The surface of a 2'-5' RNA ligase from Burkholderiales poses a chemical problem: oily side chains lie among charged groups and exposed loop backbone. A binder must cover the former without denying the latter their polar partners.

The target sequence is: MPYFMPADAFSAPTYIVLDLPQPACAEVLAMRQRFDQYQAGLPPEITVAGSSGVGTIAQGQDPLHVFRAVAAVARRHLPFACSFESMRRFPGVPVFWLCPRDRAPFDALHRALLDSGIKFDGSPFPFNPHCTISSTIELSKHQETELLTSPVPQMEFFLDELRVYQVAGREAHLLQSFALGG

The starting minibinder is: SEISVEEALKRLGNKRLYRVYQALKKYPNSPSARRAIDALESIVEVLEGSDADSEEISEKLQEFVDLLAEMFR

Modelled complex:
Amino acid sequence: MPYFMPADAFSAPTYIVLDLPQPACAEVLAMRQRFDQYQAGLPPEITVAGSSGVGTIAQGQDPLHVFRAVAAVARRHLPFACSFESMRRFPGVPVFWLCPRDRAPFDALHRALLDSGIKFDGSPFPFNPHCTISSTIELSKHQETELLTSPVPQMEFFLDELRVYQVAGREAHLLQSFALGG
Amino acid sequence: SEISVEEALKRLGNKRLYRVYQALKKYPNSPSARRAIDALESIVEVLEGSDADSEEISEKLQEFVDLLAEMFR
Repeated sequence: MPYFMPADAFSAPTYIVLDLPQPACAEVLAMRQRFDQYQAGLPPEITVAGSSGVGTIAQGQDPLHVFRAVAAVARRHLPFACSFESMRRFPGVPVFWLCPRDRAPFDALHRALLDSGIKFDGSPFPFNPHCTISSTIELSKHQETELLTSPVPQMEFFLDELRVYQVAGREAHLLQSFALGG
Repeated sequence: SEISVEEALKRLGNKRLYRVYQALKKYPNSPSARRAIDALESIVEVLEGSDADSEEISEKLQEFVDLLAEMFR
């Protein structure tokens, strides 16, 4: 009988996210290329579970249970518009990120995933929907100032899909996608 | 120790990382938190060495920041 043993499920960090569509994706990648080429190798996204707020998806869960829970959340939430309002930095660390103008749809998805029956490991960090630009320590003080004062992408874009990615190093492996509203 | 980690983070000019370290220790079931804690503690070990190499310190600090960025994600 072939198996995933429950203890092996979700052994690598696994995130539930909304990918940025074009042209916002390309604008974020261009910013990453200037300030953090490591981040430039990863798809731009806004995470709604698996990190801040709730922690990682706990190992040992049945993947079908988790995917059914994400699918159920996706069906109950409509696609929505997003734009960015500012470039921010986490206090005390060189992690720079774009802040959504309206966080309410992300908060709604996060709460629904928290209440979905998926088990999470917990996190010391409150949920903070964002799109990371740079996390390198190699930026000079001048480059950090340049990044914080950079114009944010000005376009409005449409988010319509929850995606589940497993990330190992520089590789993001798409496990499953779920249409919002669908 | 908390004092040793706090002093290392103070040398790096970042007292808020010490608060993050303390918060991480409250989540022992998080693999990312355990790895971030281990990375921070190894920075302390390098800084306590009489022959601390600035490149080695930078490497371990980047590893810690990478782990935090993963957890912030």

The structures and binding effects that follow are plausible, but all are computed rather than measured. Each round changes the binder, starting from the working design, the best so far.

With leucine in place of Tyr27, would the binder be predicted to hold the target more firmly? No, less firmly, so tyrosine stays. Its ring lies against the target's Gly122, Ser123 and Pro124, and it hydrogen-bonds to the Ser123 backbone. The variant cannot be placed reliably, perhaps because leucine covers this loop less well than a flat ring.

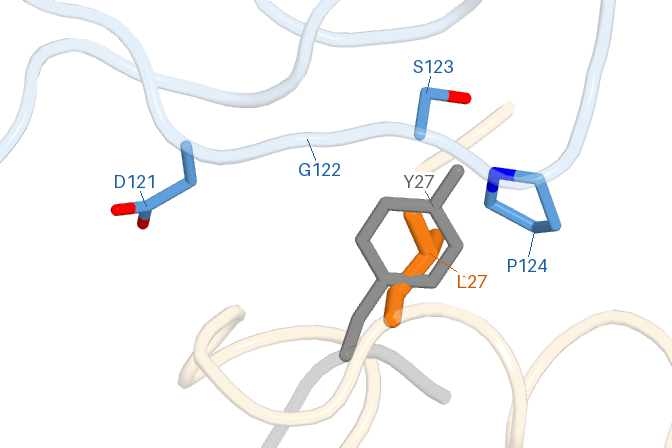
Leucine (orange) in place of Tyr27 (gray), beside target residues Asp121 to Pro124 (blue). Throughout, dashed lines are the polar contacts of just the one model drawn; the discussion ignores those that don't recur across predictions.

Should histidine in place of Ser32, alanine in place of Val46 and tyrosine in place of Phe72 boost predicted binding? Yes, a boost is likely, and all three are kept. His32 rests on the target's Pro13 and Thr56, whereas serine only grazed Thr56. Tyr72, near the end of the fourth helix, stays against the target's Phe90 and Phe125, loses Val93 and Val95, and bonds through its backbone to Ser52. Position 46 makes no lasting contact either way. No single change can be credited.

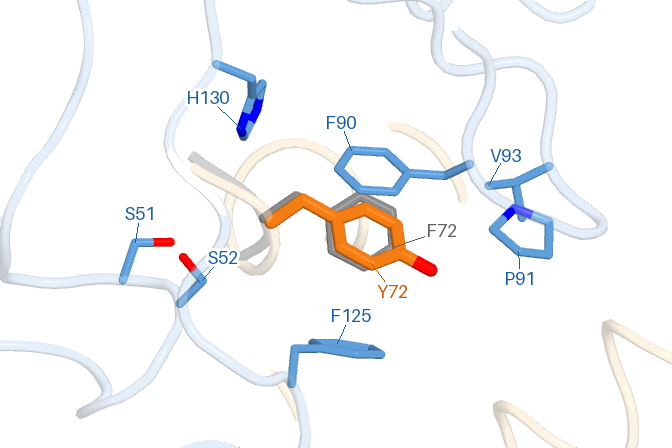
Tyrosine in place of Phe72, near the target's Ser52, Phe90 and Phe125.

With lysine in place of Leu61 and methionine in place of Glu70, does the modelled binder become less sticky? Yes, less sticky, and both are dropped. Leu61 had leaned on the target's Ile137, while Glu70 hydrogen-bonded to its Tyr15. With no trustworthy structure for the variant, either change could be responsible.

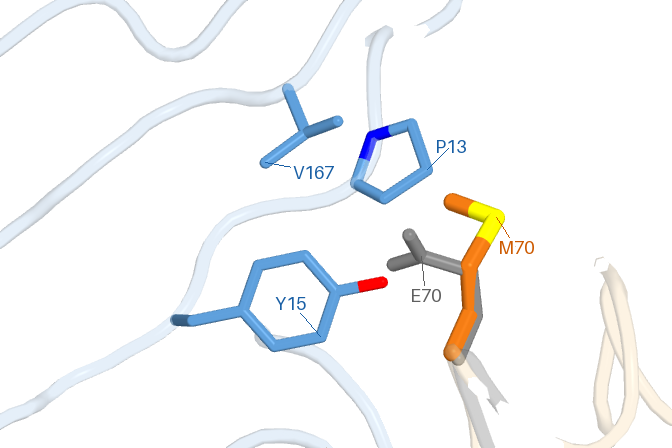
Methionine in place of Glu70, near the target's Pro13, Tyr15 and Val167.

Would isoleucine in place of Val20 give a firmer predicted hold? Yes, firmer, and it joins the working design. Both side chains, in the second helix, only brush the target's Phe125, so the contacts do not explain the gain.

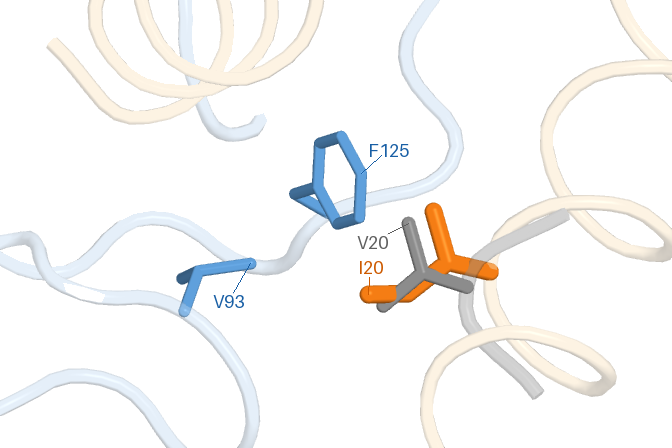
Isoleucine in place of Val20, near the target's Val93 and Phe125.

Should we expect a boost from valine in place of Leu24, aspartate in place of Tyr27 and phenylalanine in place of Tyr72? No, expect a steep decline; none is kept, and no dependable pose emerges. Leu24 and Tyr72 had touched the target's Phe125, and Tyr27 the adjoining loop. Shrinking one oily side chain and swapping a ring for a charge may undermine this patch.

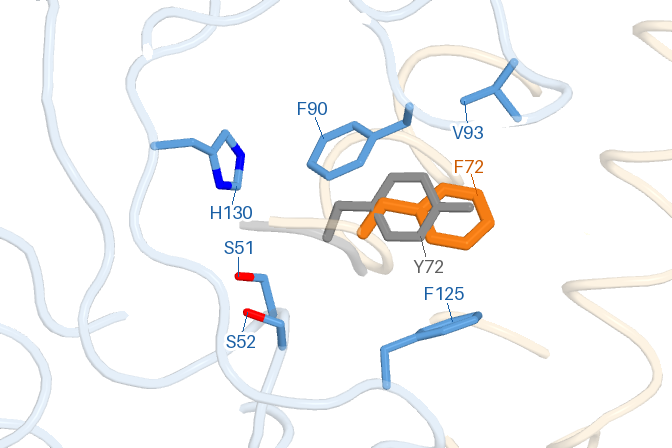
Phenylalanine in place of Tyr72, near the target's Phe90, Val93 and Phe125.

Does glutamate in place of Gln62 make the binder less sticky in the prediction? Yes, far less, so glutamine remains. Its amide hydrogen-bonds to the target's backbone at Ser135 and Ile137. Glutamate cannot donate such bonds and brings negative charge near the target's Glu138, which may be why no convincing pose appears.

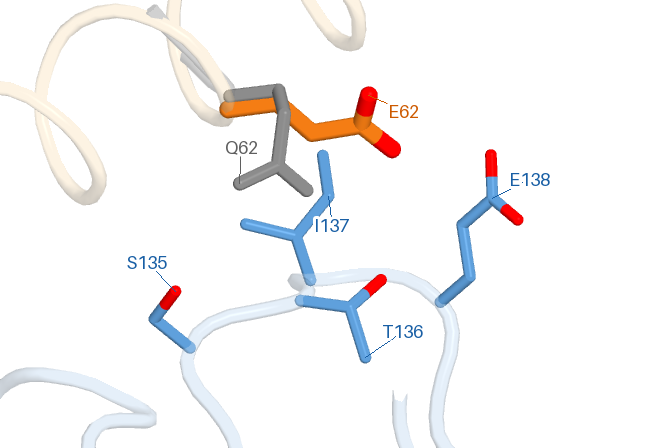
Glutamate in place of Gln62, with the variant laid onto the earlier pose beside target residues Ser135 to Glu138.

With serine in place of Pro31 and valine in place of Glu70, would the computed hold be firmer? No, much weaker, and both are discarded. Pro31 only skims the target's Thr56 and Asp121, whereas Glu70 offers its Tyr15 a hydrogen bond that valine's side chain cannot. That loss is a suspect, though the variant's placement is uncertain.

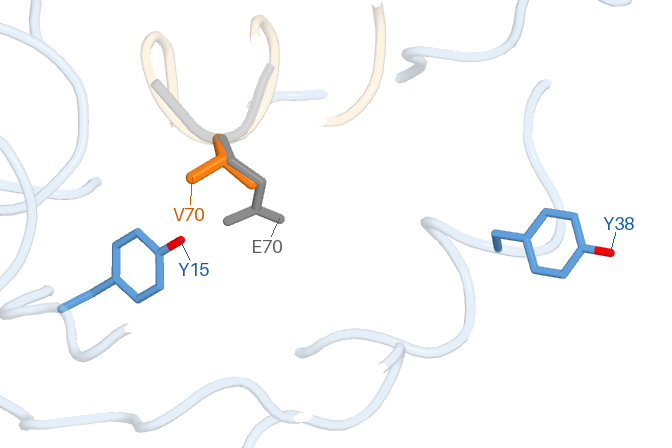
Valine in place of Glu70, near the target's Tyr15 and Tyr38.

Is phenylalanine in place of Arg73 expected to boost binding? No, expect a decline, so arginine stays. This terminal residue lies against the target's Tyr15 and Thr47 and forms a salt bridge with Glu45. Phenylalanine turns to the target's Phe90 and Phe125 instead, and the binder's Glu70 loses its hydrogen bonds. The new ring contacts apparently fail to repay the polar losses.

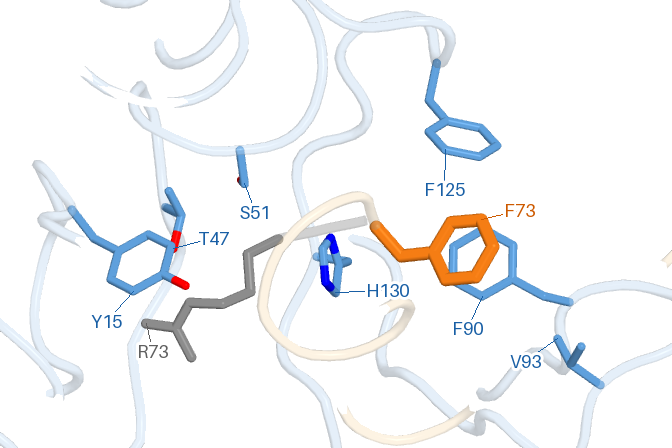
Phenylalanine in place of Arg73, among the target's Tyr15, Thr47, Phe90 and Phe125.

With only methionine in place of Glu70, does the modelled binder become less sticky? Yes, much less, and the change is rejected. Methionine hardly reaches the target's Tyr15, Ser51 and Val167. The hydrogen bond to Tyr15 disappears, as do backbone bonds from binder positions 70 and 71 to Ser51. Glutamate seems to help seat the helix end.

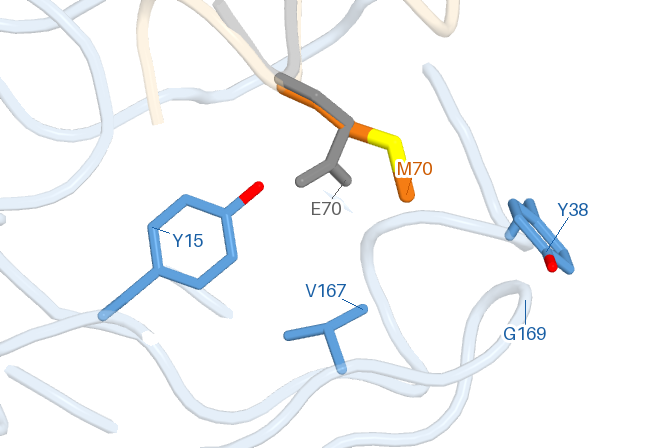
Methionine in place of Glu70, near the target's Tyr15, Tyr38 and Val167.

Would serine in place of Gln62 and leucine in place of Tyr72 tighten the predicted hold? No, it is about as firm as before, and the working design stands. Serine loses glutamine's hydrogen bonds but still touches the target's Ile137. Leucine keeps the target's Phe90 and Phe125 and adds Val95. Unless the changes offset each other, glutamate's cost at position 62 probably owed more to charge than to lost bonds.

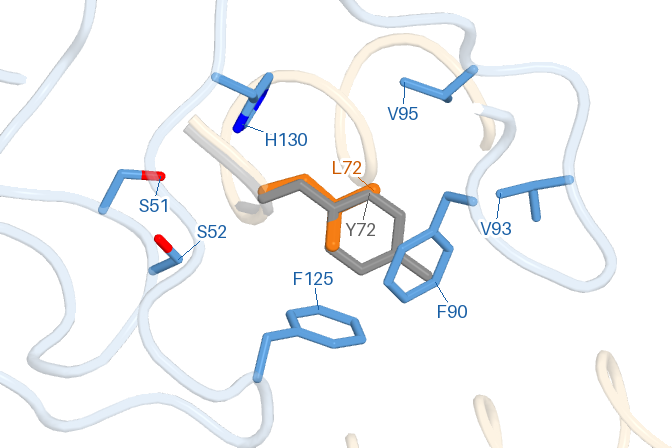
Leucine in place of Tyr72, near the target's Phe90, Val95 and Phe125.

Should tyrosine in place of Ser30 boost computed binding? Yes, a boost is likely, and it is carried forward. Serine in this binder loop had no lasting partner, while the ring reaches the target's Gly55. Glycine leaves backbone exposed for a flat side chain to cover, which may explain the gain. The binder's Leu68 also picks up the target's Val93.

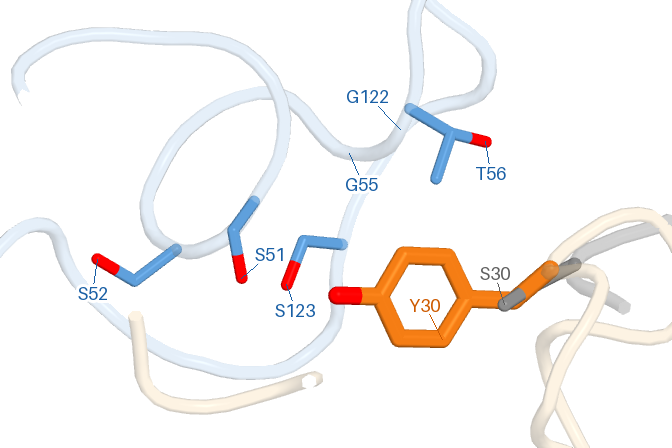
Tyrosine in place of Ser30, near the target's Gly55, Thr56 and Ser123.

With lysine in place of Arg16 and glutamine in place of Val65, is the binder predicted to be less sticky? No, it becomes stickier, and both are adopted. The binder shifts on the target. Arg16 had rested on the target's Pro91 and Gly92; lysine instead bonds to the Ile137 and Leu139 backbone and pairs with Glu144. Val65 lay against the target's Pro94, Ser135 and Ile137; glutamine keeps Ile137 and hydrogen-bonds to its backbone and to Thr136. Together they plausibly satisfy this loop's polar groups.

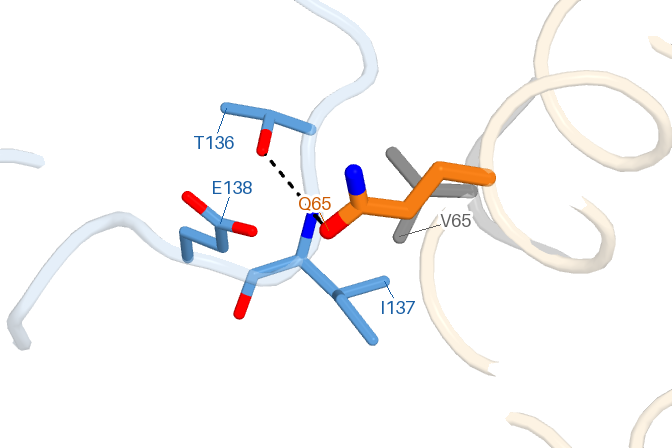
Glutamine in place of Val65, with the old binder laid onto the new pose beside the target's Thr136, Ile137 and Glu138.

Would arginine in place of Tyr27, arginine in place of Glu70 and asparagine in place of Arg73 give a firmer modelled hold? No, a far weaker one with no credible pose, so none survives. In the working design, Tyr27 now covers the target's Pro124 and Phe125, Glu70 touches its Pro13, and Arg73 pairs with its Glu45. A ring is lost and charges are rearranged at once, so the causes cannot be separated.

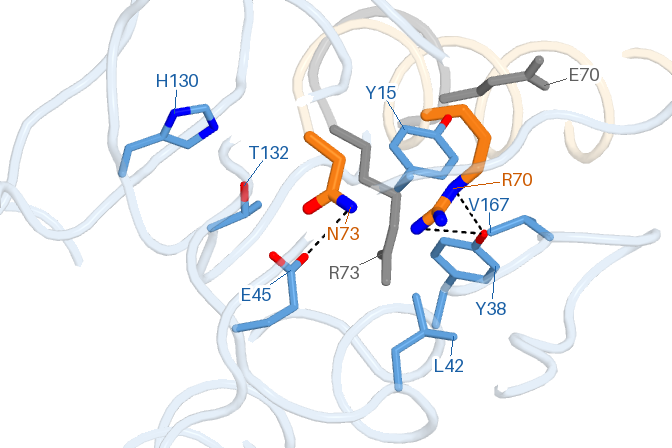
Asparagine in place of Arg73 and arginine in place of Glu70, near the target's Tyr15, Tyr38 and Glu45.

Should we expect arginine in place of Tyr72 to boost binding? No, expect a sharp decline, and tyrosine stays. It nestles among the target's Phe90, Val93, Val95 and Phe125, while the variant finds no reliable position. Phenylalanine and leucine have also occupied this oily pocket, so burying a charge is the likely trouble.

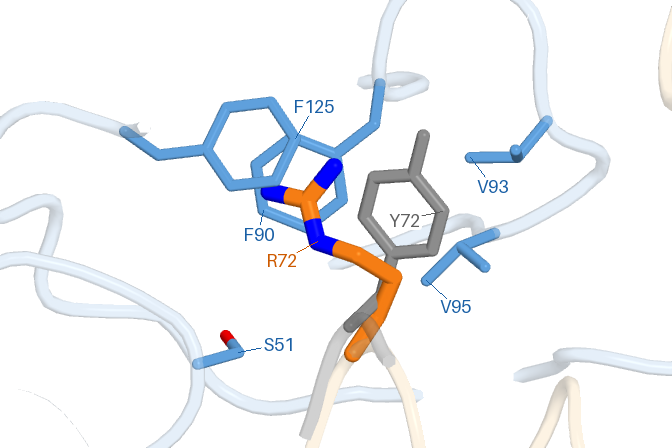
Arginine in place of Tyr72, beside the target's Phe90, Val93, Val95 and Phe125.

With lysine in place of Leu61 and leucine in place of Met71, does computed stickiness fall? No, it rises, and both enter the working design. Leu61 had come to sit only loosely by the target's Ile137; lysine lays its carbon chain there and forms a salt bridge with Glu138. Leu71 touches the target's Phe125, as methionine did. The bridge may help, but is not tested alone. Lysine's earlier loss came in another pose, alongside the costly methionine at position 70.

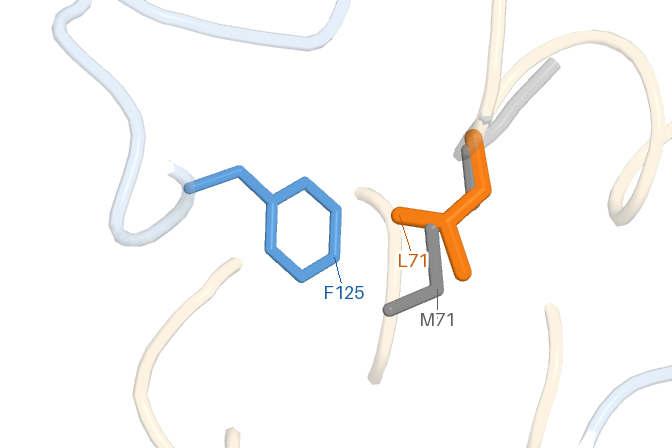
Leucine in place of Met71, beside the target's Phe125.

Would phenylalanine in place of Tyr27 make the predicted hold firmer? No, about as firm as before, so tyrosine is retained. Both rings cover the target's Pro124 and Phe125, suggesting that the hydroxyl matters little in this pose.

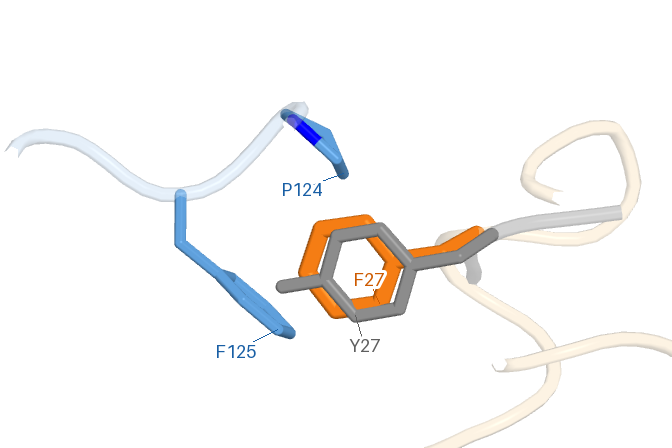
Phenylalanine in place of Tyr27, beside the target's Pro124 and Phe125.

Is a boost expected from tryptophan in place of Asp66, tyrosine in place of Glu70 and valine in place of Arg73? No, expect a large decline; all are dropped. Trp66 and Tyr70 both reach the target's Leu42, and Val73 stays by its Tyr15. But Asp66's salt bridge to the target's Arg170 and Arg73's hydrogen bond to its Tyr38 vanish. Added bulk seems a poor trade for these polar links.

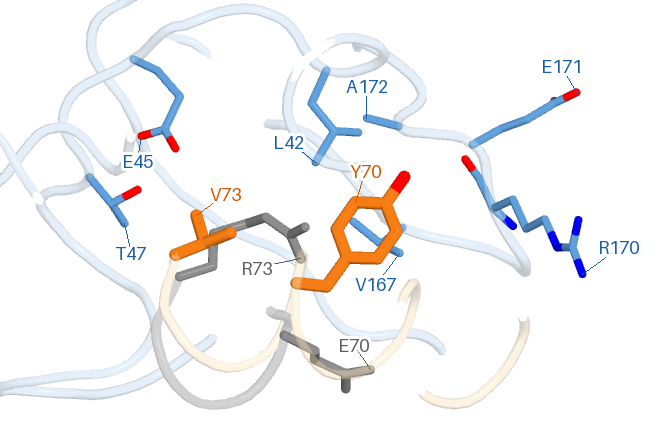
Valine in place of Arg73 and tyrosine in place of Glu70, near the target's Leu42, Thr47, Val167 and Arg170.

With serine in place of Asp66 and tryptophan in place of Arg73, does the modelled binder become less sticky? Yes, far less, and neither is kept. Serine reduces the salt bridge with the target's Arg170 to a hydrogen bond. Tryptophan spreads across the target's Tyr15, Leu42, Pro43 and Tyr165, but loses arginine's bonds to Tyr38 and Thr47. The binder's Lys16 and Gln65 each lose a contact with the target's Ile137, so fitting the large ring may disturb the rest of the interface.

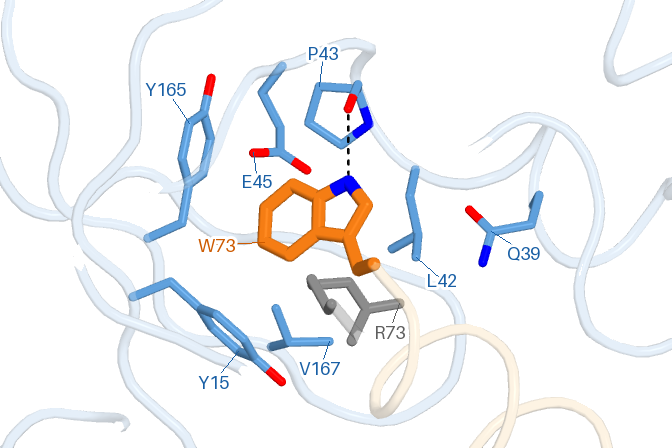
Tryptophan in place of Arg73, among the target's Tyr15, Leu42, Pro43, Glu45 and Tyr165.

The best design overall is the working design that gained Lys61 and Leu71. It is predicted to bind far better than the start, with a confidently modelled interface.

Its sequence is: SEISVEEALKRLGNKKLYRIYQALKKYPNYPHARRAIDALESIVEALEGSDADSEEISEKKQEFQDLLAELYR

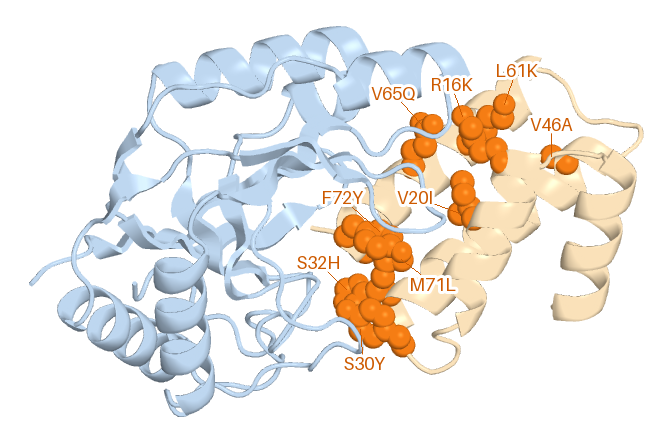
The whole final complex, with the target pale blue, the binder pale orange and side chains that differ from the start as orange spheres.

The predictions favor uncharged, oily side chains at binder positions 68, 71 and 72, against the target's Phe90, Val93, Pro94, Val95 and Phe125, supported by isoleucine at 20. They favor aromatic rings at binder positions 27 and 30, along the target's loop from Ser123 to Phe125. Around the target's Ile137, they favor hydrogen-bond donors and positive charge, as supplied by the binder's Lys16, Lys61 and Gln65, although each arrived with another change. At the binder's tail, they favor keeping Asp66 opposite the target's Arg170, along with Glu70 and Arg73. They disfavor leucine at 27, glutamate at 62, arginine at 72 and trading the tail's charges for oily bulk, even when that adds contacts.